# Mutating an antibody against a DUF4258 domain-containing protein

The target is a DUF4258 domain-containing protein from a Syntrophomonadaceae bacterium: MDIVVSQHAIKRYRKRTFSFDQSDQEVEALLANVVQKGQILSRRPGDVWELKYRDSYVVVDIDIDSDKVTVITFLGDQVYRRWAKKKEIMPRYVPRKVAR

The starting antibody Fv, numbered sequentially along each chain, is: VH: QVQLVESGGGVVQPGRSLRLSCAASGFTFSLYEMHWVRQAPGKGLEWVAVIILFGGKKYYTDSVKGRFTISRDNSKNTLYLQMNTLRAEDTAVYYCARDSNGKEVLYYGGMDVWGKGTTVTVSS VL: DIQMTQSPSSLSASVGDRVTITCRASQSINSGLNWYQQKPGKAPKLLIYAASSLQSGVPSRFSGSGSGTDFTLTISSLQPEDFATYYCQQNYGNADTFGGGTKVEIK

Structure prediction before any mutation:
């Protein structure tokens, strides 16, 4: 299974952890680790999945036909999520389309 | 041959500090999450801490938060545990352990390689 | 923290017996549960990961089952080398936790 990390997820990781000193490769590895070791929390509209590994949360697209998992975004860690909850700005994933 | 060797244990008075080291060999250390697990005499296993790849995130059991710091130096293939403000209840054998690594999606892992442990005794 | 309640705390068994050890989590941990064996004076050894996956080099008489909150380690036919203490451990939460252990003794 190939793991692909989007540039959007890398930007979100840096913004939501305030970690600007890590290389793109290091952030990619950290986000891929959530896919490798994480657990599914929920299925979301648009055939995407929320995963959690410890306090790290991501949204992924799982494409079984191409044997690929794409990390679409990073929802935050415990520090950010507590902060965002107090500000009532919790991140919401809105799928590009909902098809049936 | 994959190996982990702990060092730095000893006898110390309460309130003092101690630094444990774990030397890793036989695998690409930087690709693995690393743990400390302790065992008090005659007691069960207690998880202490984990450090994620590249030192990005660290997690601790509640009883050591604010007192212990896990760290790693990937250039030296070495894991560390800095233990400050030691208490009698910190007396234990301390193991370092490697979390497993896999290519599969949703690989929940376990600690697949352990050191022999180093003994820390906190007594007056 | 997620609490793990392991039972029994000890048991006595004979070679050839089927042995069953259970762990209960204080909340759902999906399949984030591992099983370890520890012999006196030795470091623990990983037996089962992800609730039911057998670690490489571990005999097939060991098996794990369960998901959510209730988990079981089974030894189908106990061997002399299986007399040890067994621990479950969850790695679903932010922090890991071990169960209290089950000492398996020779009858």
């Amino acid at each position: 299974m190939d793991i692909v990390v989007s540039q959007h997820a890398i930007k979100r990781y840096r913004k939501r952890t305030f970690s600007f000193d890590q290389s793109d490769q290091e952030v990619e590895a950290l986000l891929a680790n959530v896919v490798q070791k994480g657990q599914i929390l929920s299925r979301r509209p648009g055939d995407v999945w929320e995963l959690k590994y410890r306090d790290s949360y991501v949204v992924v697209d799982i494409d079984i036909d191409s044997d690929k998992v794409t990390v679409i975004t990073f929802l935050g860690d415990q520090v950010y999520r507590r902060w965002a909850k107090k500000k009532e700005i919790m991140p919401r994933y809105v799928p590009r389309k909902v098809a049936r | 041959q994959v190996q982990l060797v702990e060092s730095g244990g000893g006898v110390v008075q309460p309130g003092r500090s101690l630094r444990l080291s774990c030397a890793a060999s036989g695998f690409t250390f930087s690709l693995y999450e690393m743990h400390w697990v302790r065992q008090a005499p005659g007691k069960g296993l207690e998880w202490v801490a984990v450090i994620i790849l590249f030192g990005g995130k660290k997690y601790y059991t509640d009883s050591v938060k604010g007192r212990f710091t896990i760290s790693r130096d990937n250039s030296k293939n070495t894991l560390y545990l800095q233990m400050n403000t030691l208490r009698a209840e910190d007396t234990a054998v301390y193991y370092c352990a490697r979390d497993s690594n896999g290519k599969e999606v949703l690989y929940y892992g376990g600690m697949d390689v352990w050191g022999k442990g180093t003994t820390v005794t906190v007594s007056s | 923290d997620i609490q793990m309640t392991q039972s029994p705390s000890s048991l006595s068994a004979s070679v050839g017996d089927r042995v069953t050890i259970t762990c209960r989590a204080s909340q759902s941990i999906n399949s984030g549960l591992n099983w370890y064996q520890q012999k006196p004076g030795k470091a623990p050894k990983l037996l089962i990961y992800a609730a039911s996956s057998l670690q490489s080099g571990v005999p097939s008489r060991f098996s794990g089952s369960g998901s959510g909150t209730d988990f079981t380690l089974t030894i189908s036919s106990l061997q002399p080398e299986d007399f040890a203490t067994y621990y479950c451990q969850q790695n679903y939460g932010n922090a890991d936790t071990f169960g209290g252990g089950t000492k398996v003794e020779i009858k």

All structures and binding effects here are computed predictions, not laboratory observations.

## 1. Heavy Y107F

Heavy Tyr107, in CDR-H3, shares a backbone-to-backbone hydrogen bond with target Gln36. Y107F removes its ring hydroxyl. Is this mutant predicted to be better, worse or tied?

Worse, so the starting design remains the parent. The mutant has no reliable bound structure, and a backbone contact doesn't explain why the hydroxyl would matter here.

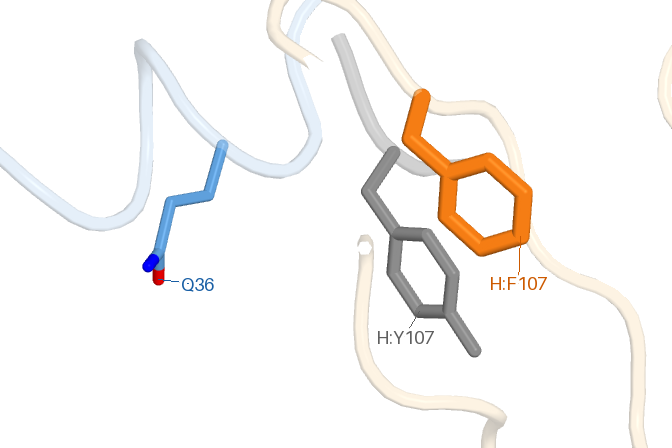
Heavy Y107F beside target Gln36, with the old side chain gray, the new one orange and the target blue. Only one of the repeated predictions is pictured each time, with dashes for its possible hydrogen bonds; some don't hold up in repeat predictions, and the text doesn't count them.

## 2. Heavy G102S

Heavy Gly102, also in CDR-H3, only grazes target Gln36. Relative to the parent, should G102S bind more tightly or more loosely?

More tightly, by prediction, and it becomes the parent. The backbone of heavy Ser102 hydrogen-bonds to target Gln36. Serine is less flexible than glycine and may steady the loop.

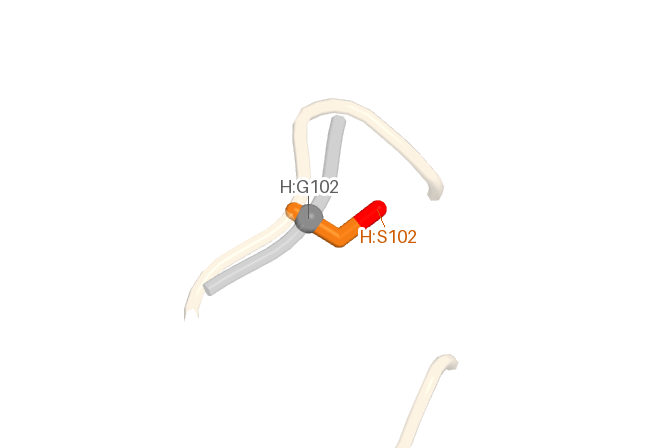
Heavy G102S, with no target residue near enough to draw.

## 3. Light G32T

Light Gly32, in CDR-L1, makes faint contact with target Gln39. Tighter or looser binding after G32T?

Much looser, the prediction says, so glycine stays. No convincing complex emerges. Threonine branches right beside the backbone, which may crowd this spot.

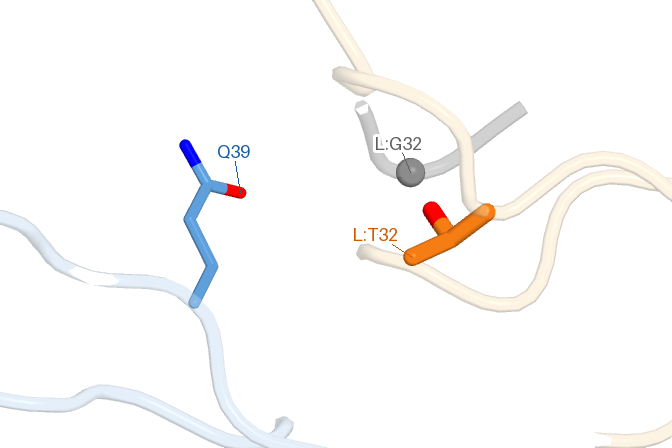
Light G32T beside target Gln39.

## 4. Heavy E33D

Heavy Glu33, in CDR-H1, hydrogen-bonds to target Asn33 and Tyr53, forms a salt bridge with Lys37, and leans on Lys37 and Tyr53. If we shorten it with E33D, should we expect improvement?

Yes, improvement is expected, and the mutation is kept. Heavy Asp33 gives up the packing but retains the hydrogen bonds and salt bridge, while heavy Leu53 gains contact with target Ala29. Carrying the same charge on a shorter side chain may let the neighboring loop settle closer.

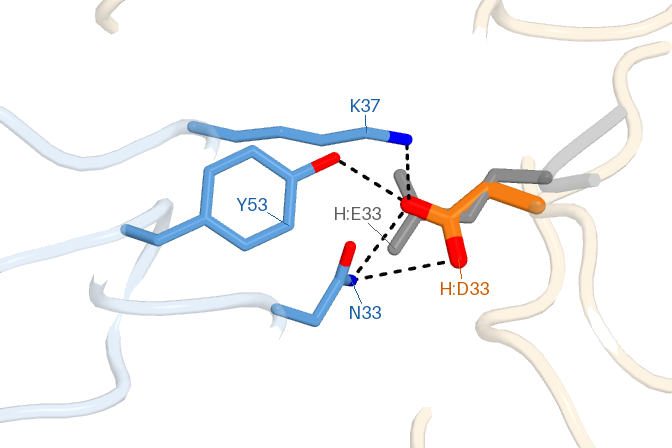
Heavy E33D among target Asn33, Lys37 and Tyr53.

## 5. Light D96S

Light Asp96, in CDR-L3, forms a salt bridge with target Arg54. Gain, loss or no change from D96S?

A large predicted loss, and the parent stands. The mutant can't be placed on the target with confidence. Neutral serine cannot balance arginine's charge, so the missing salt bridge is the likely cause.

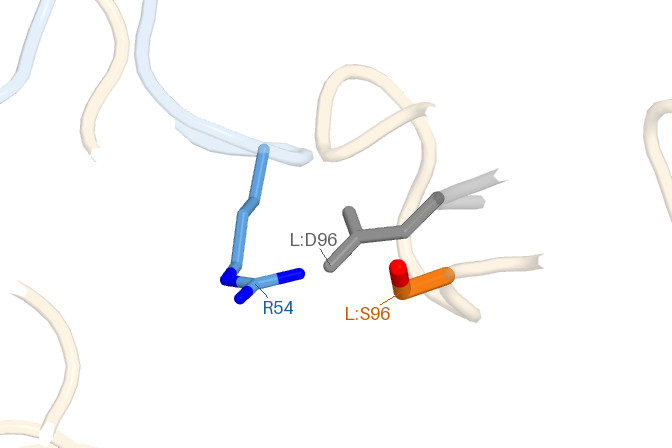
Light D96S beside target Arg54.

## 6. Heavy F54L

Heavy Phe54, in CDR-H2, lies against Glu26 and Ala29 on a target helix. Would you call F54L better, worse or a tie?

Far worse, as modelled, so it is dropped. Heavy Leu54 meets target Tyr13 and Leu30 instead. Heavy Asp33 loses its hydrogen bond to target Asn33, and heavy Val50 and Leu53 lose their packing against target Arg54 and Ala29, respectively. A flat ring may seat the antibody on this helix in a way that branched leucine cannot.

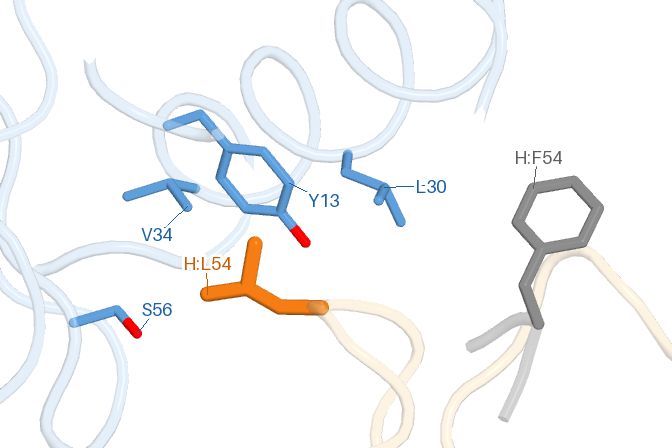
Heavy F54L with target Tyr13, Leu30, Val34 and Ser56, the parent laid onto the mutant's pose.

## 7. Heavy F54E

F54E replaces the same heavy-chain ring, resting on target Glu26 and Ala29, with an acid. Is this a tighter or a looser binder than the parent?

Far looser, by computation, and phenylalanine stays. There is no dependable structure to inspect, but glutamate gives up the ring's packing surface and may also repel target Glu26.

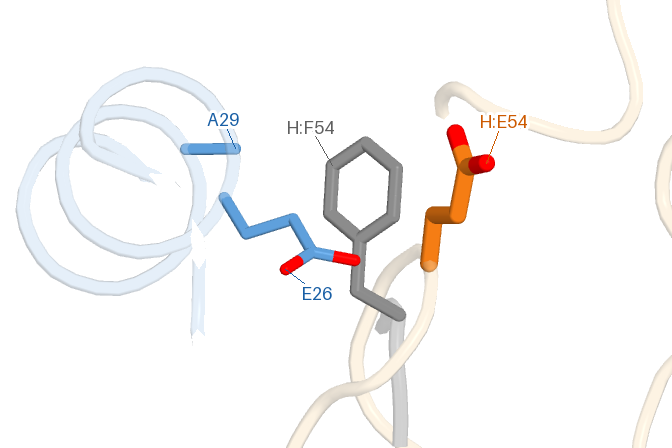
Heavy F54E beside target Glu26 and Ala29.

## 8. Heavy L53I

Next door, heavy Leu53 nestles against target Ala29, Leu30 and Asn33. Does binding tighten or loosen after L53I?

It is predicted to loosen sharply, so leucine remains. How the mutant would sit is uncertain. Isoleucine has the same size but branches earlier, which suggests that shape matters here as well as hydrophobicity.

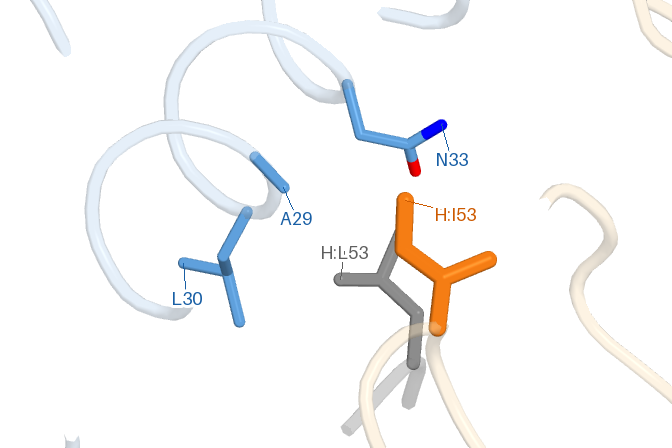
Heavy L53I with target Ala29, Leu30 and Asn33.

## 9. Heavy K103H

Heavy Lys103, in CDR-H3, just brushes target Met1 and Gln36. Should we expect K103H to improve the antibody?

No, expect a steep decline, and the parent is unchanged. No trustworthy binding arrangement is found, and the lysine's slight contacts don't account for so large an effect.

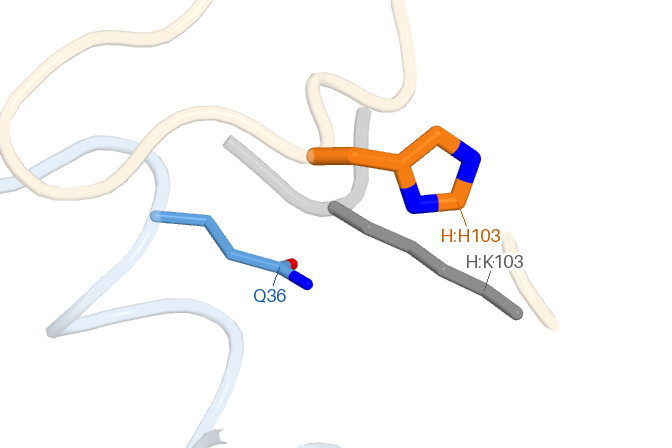
Heavy K103H near target Gln36, the mutant laid onto the parent's pose.

## 10. Light G32R

Light Gly32 still only skims target Gln39. G32R installs a long, positively charged side chain. Is that a gain, a loss or no change?

A predicted gain, and this is the new parent. Light Arg32 hydrogen-bonds to the backbone of target Lys37 and Gly38. Heavy Leu106 picks up packing with target Gln39, as does light Asn94 with target Arg54. In exchange, heavy Ser102 loses its bond to target Gln36, and light Tyr92 lets go of target Lys52.

Unlike threonine, arginine is slim near its base, which probably lets it fit while carrying hydrogen-bond donors to the target's backbone.

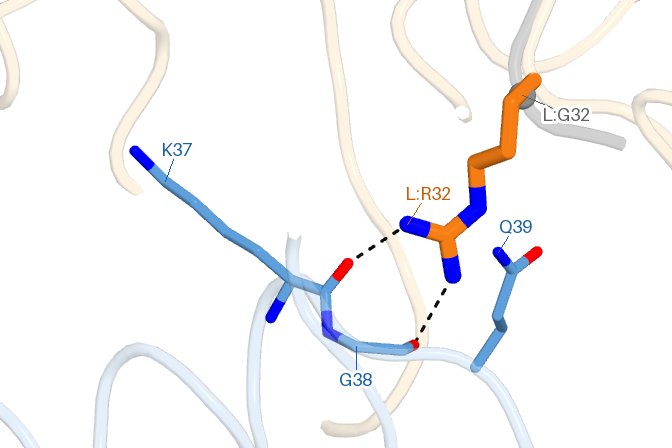
Light G32R with target Lys37, Gly38 and Gln39.

## 11. Heavy F54L alongside light Arg32

In this parent, heavy Phe54 still covers target Glu26 and Ala29. Is F54L now better, worse or tied?

Far worse again in the prediction, and it is discarded. Heavy Leu54 holds target Glu26 but not Ala29. Heavy Leu106 stops packing against target Gln39, and heavy Tyr108 loses a hydrogen bond to target Arg54. A decline in two backgrounds strengthens the case for an aromatic ring.

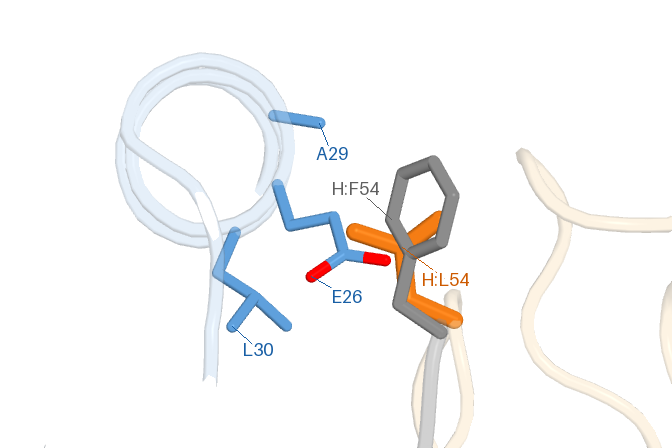
Heavy F54L with target Glu26, Ala29 and Leu30.

## 12. Heavy I52E, F54Y and Y107F

Heavy Ile52, in CDR-H2, rests against target Tyr53, heavy Phe54 against target Glu26 and Ala29, and heavy Tyr107 pairs its backbone with that of target Gln36. Do I52E, F54Y and Y107F together bind more tightly or more loosely than the parent?

More tightly, as computed, and all three carry forward. Heavy Glu52 packs against target Leu30, while heavy Tyr54 and Phe107 preserve their predecessors' contacts. Light Asn94 gains a hydrogen bond to target Lys52 and loses one to the backbone of target Asp55, which also loses its salt bridge with heavy Lys57.

No single mutation can take the credit. Y107F hurt alone in the starting design, so its cost is either outweighed here or dependent on context.

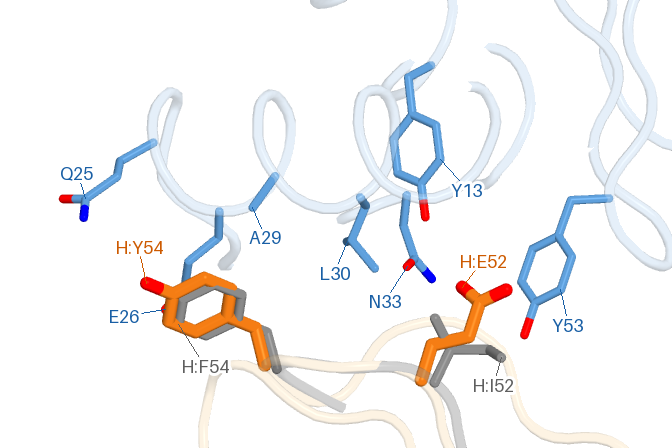
Heavy F54Y and I52E amid target residues including Glu26, Ala29, Leu30 and Tyr53.

## 13. Heavy G56L, S102N and V105T

Heavy Gly56 lightly touches target Gln22 and Leu30, and heavy Ser102 grazes target Gln36. Heavy Val105 is tucked against target Met1, Ile3 and Val35. Tighter or looser after G56L, S102N and V105T?

Much looser, by prediction, and none is kept. Heavy Leu56 packs against target Gln22 and Leu30, heavy Asn102 stays marginal, and heavy Thr105 has no lasting contact. Among other shifts, heavy Lys57 regains its salt bridge with target Asp55, but heavy Leu53 leaves target Leu30 and heavy Leu106 loses its backbone bond to target Val35.

Polar threonine on a hydrophobic patch is a plausible culprit, though the three effects can't be separated.

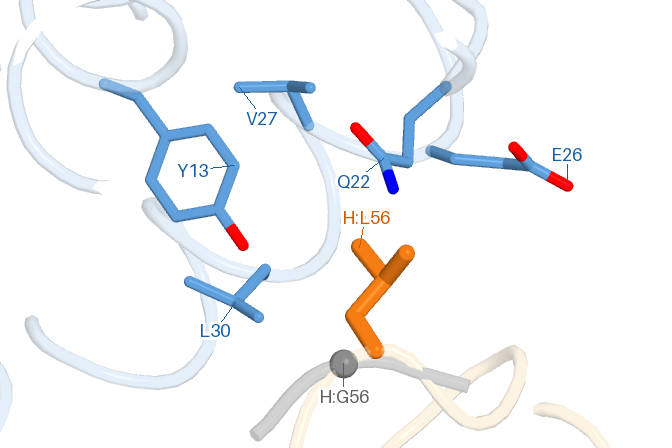
Heavy G56L with target Tyr13, Gln22, Glu26, Val27 and Leu30.

## 14. Heavy K57L

In the parent, heavy Lys57 of CDR-H2 makes only glancing contact with target Tyr13, Thr17, Ser56 and Asp77. If we introduce K57L, should binding improve?

No, a large decline is expected, so lysine stays. The mutant yields no clear bound structure. With target Asp55 and Asp77 nearby, the positive charge may help even without a steady salt bridge.

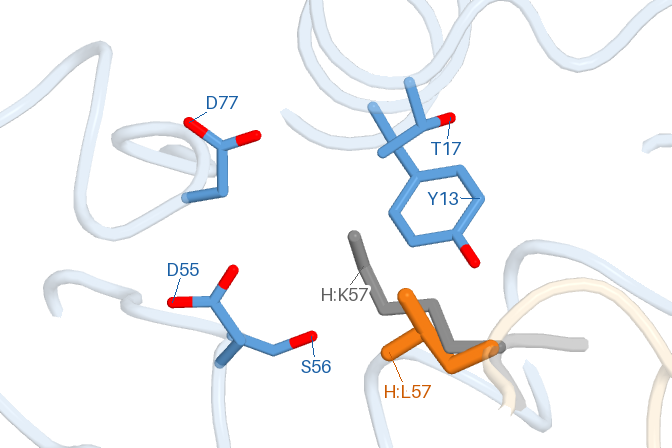
Heavy K57L with target Tyr13, Thr17, Asp55, Ser56 and Asp77, the mutant laid onto the parent's pose.

## 15. Heavy E52I and Y54F with light R32H

Heavy Glu52 contacts target Leu30, heavy Tyr54 covers target Glu26 and Ala29, and light Arg32 bonds to the backbone of target Lys37 and Gly38. Gain, loss or no change from the heavy reversions E52I and Y54F plus light R32H?

A predicted loss, so the parent holds. Heavy Ile52 makes only faint contacts, while heavy Phe54 keeps the helix packing. Light His32 bonds to the backbone of target Gly38 and packs against Gln39, but lacks the bond to Lys37. Among other changes, heavy Lys57 recovers its salt bridge with target Asp55, and light Asn94 loses its bond to target Lys52. Histidine's shorter reach may contribute, but so may either reversion.

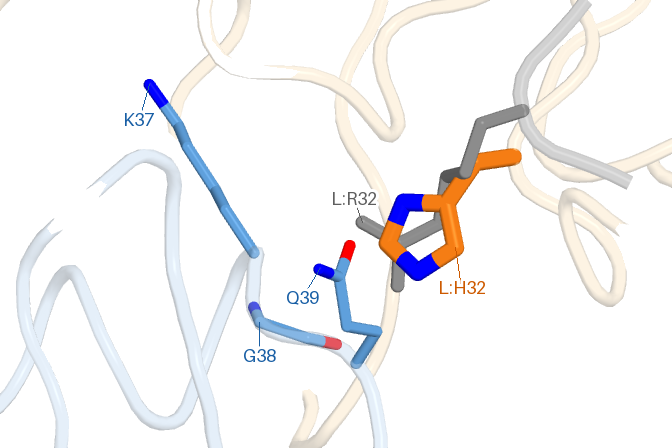
Light R32H with target Lys37, Gly38 and Gln39.

## What this target wants

The best design is mutant 12, predicted to bind far better than the start. It carries heavy E33D, I52E, F54Y, G102S and Y107F, plus light G32R: VH: QVQLVESGGGVVQPGRSLRLSCAASGFTFSLYDMHWVRQAPGKGLEWVAVIELYGGKKYYTDSVKGRFTISRDNSKNTLYLQMNTLRAEDTAVYYCARDSNSKEVLFYGGMDVWGKGTTVTVSS VL: DIQMTQSPSSLSASVGDRVTITCRASQSINSRLNWYQQKPGKAPKLLIYAASSLQSGVPSRFSGSGSGTDFTLTISSLQPEDFATYYCQQNYGNADTFGGGTKVEIK

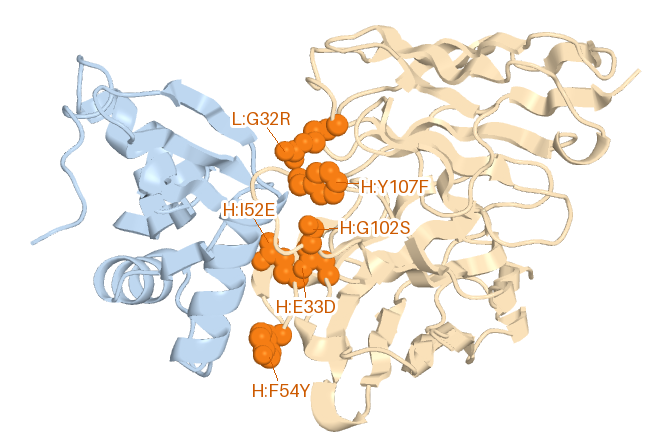
The final complex, with the target pale blue, the antibody pale orange and side chains that differ from the start as orange spheres.

The predictions favor acids facing the target's basic residues: heavy Asp33 and Asp99 at target Lys37, and light Asp96 at target Arg54. At heavy position 33, aspartate does better than glutamate. At light position 32, they favor a long hydrogen-bond donor, arginine, that reaches the backbone of target Lys37 and Gly38.

Against the target helix bearing Glu26, Ala29 and Leu30, they favor leucine at heavy position 53 and an aromatic ring at 54. In CDR-H3, heavy Val105 and Leu106 cover hydrophobic target surface, the backbones of heavy Leu106 and Phe107 pair with the target's at Val35 and Gln36, and serine is preferred to glycine at heavy position 102.

The changes to avoid are early branching at light position 32 or heavy position 53, losing the ring at heavy position 54, neutralizing light Asp96 and, less certainly, making heavy Val105 polar. Heavy Lys57 and Lys103 are also worth keeping: they hardly touch the target, yet the replacement tried at each carries a large predicted cost.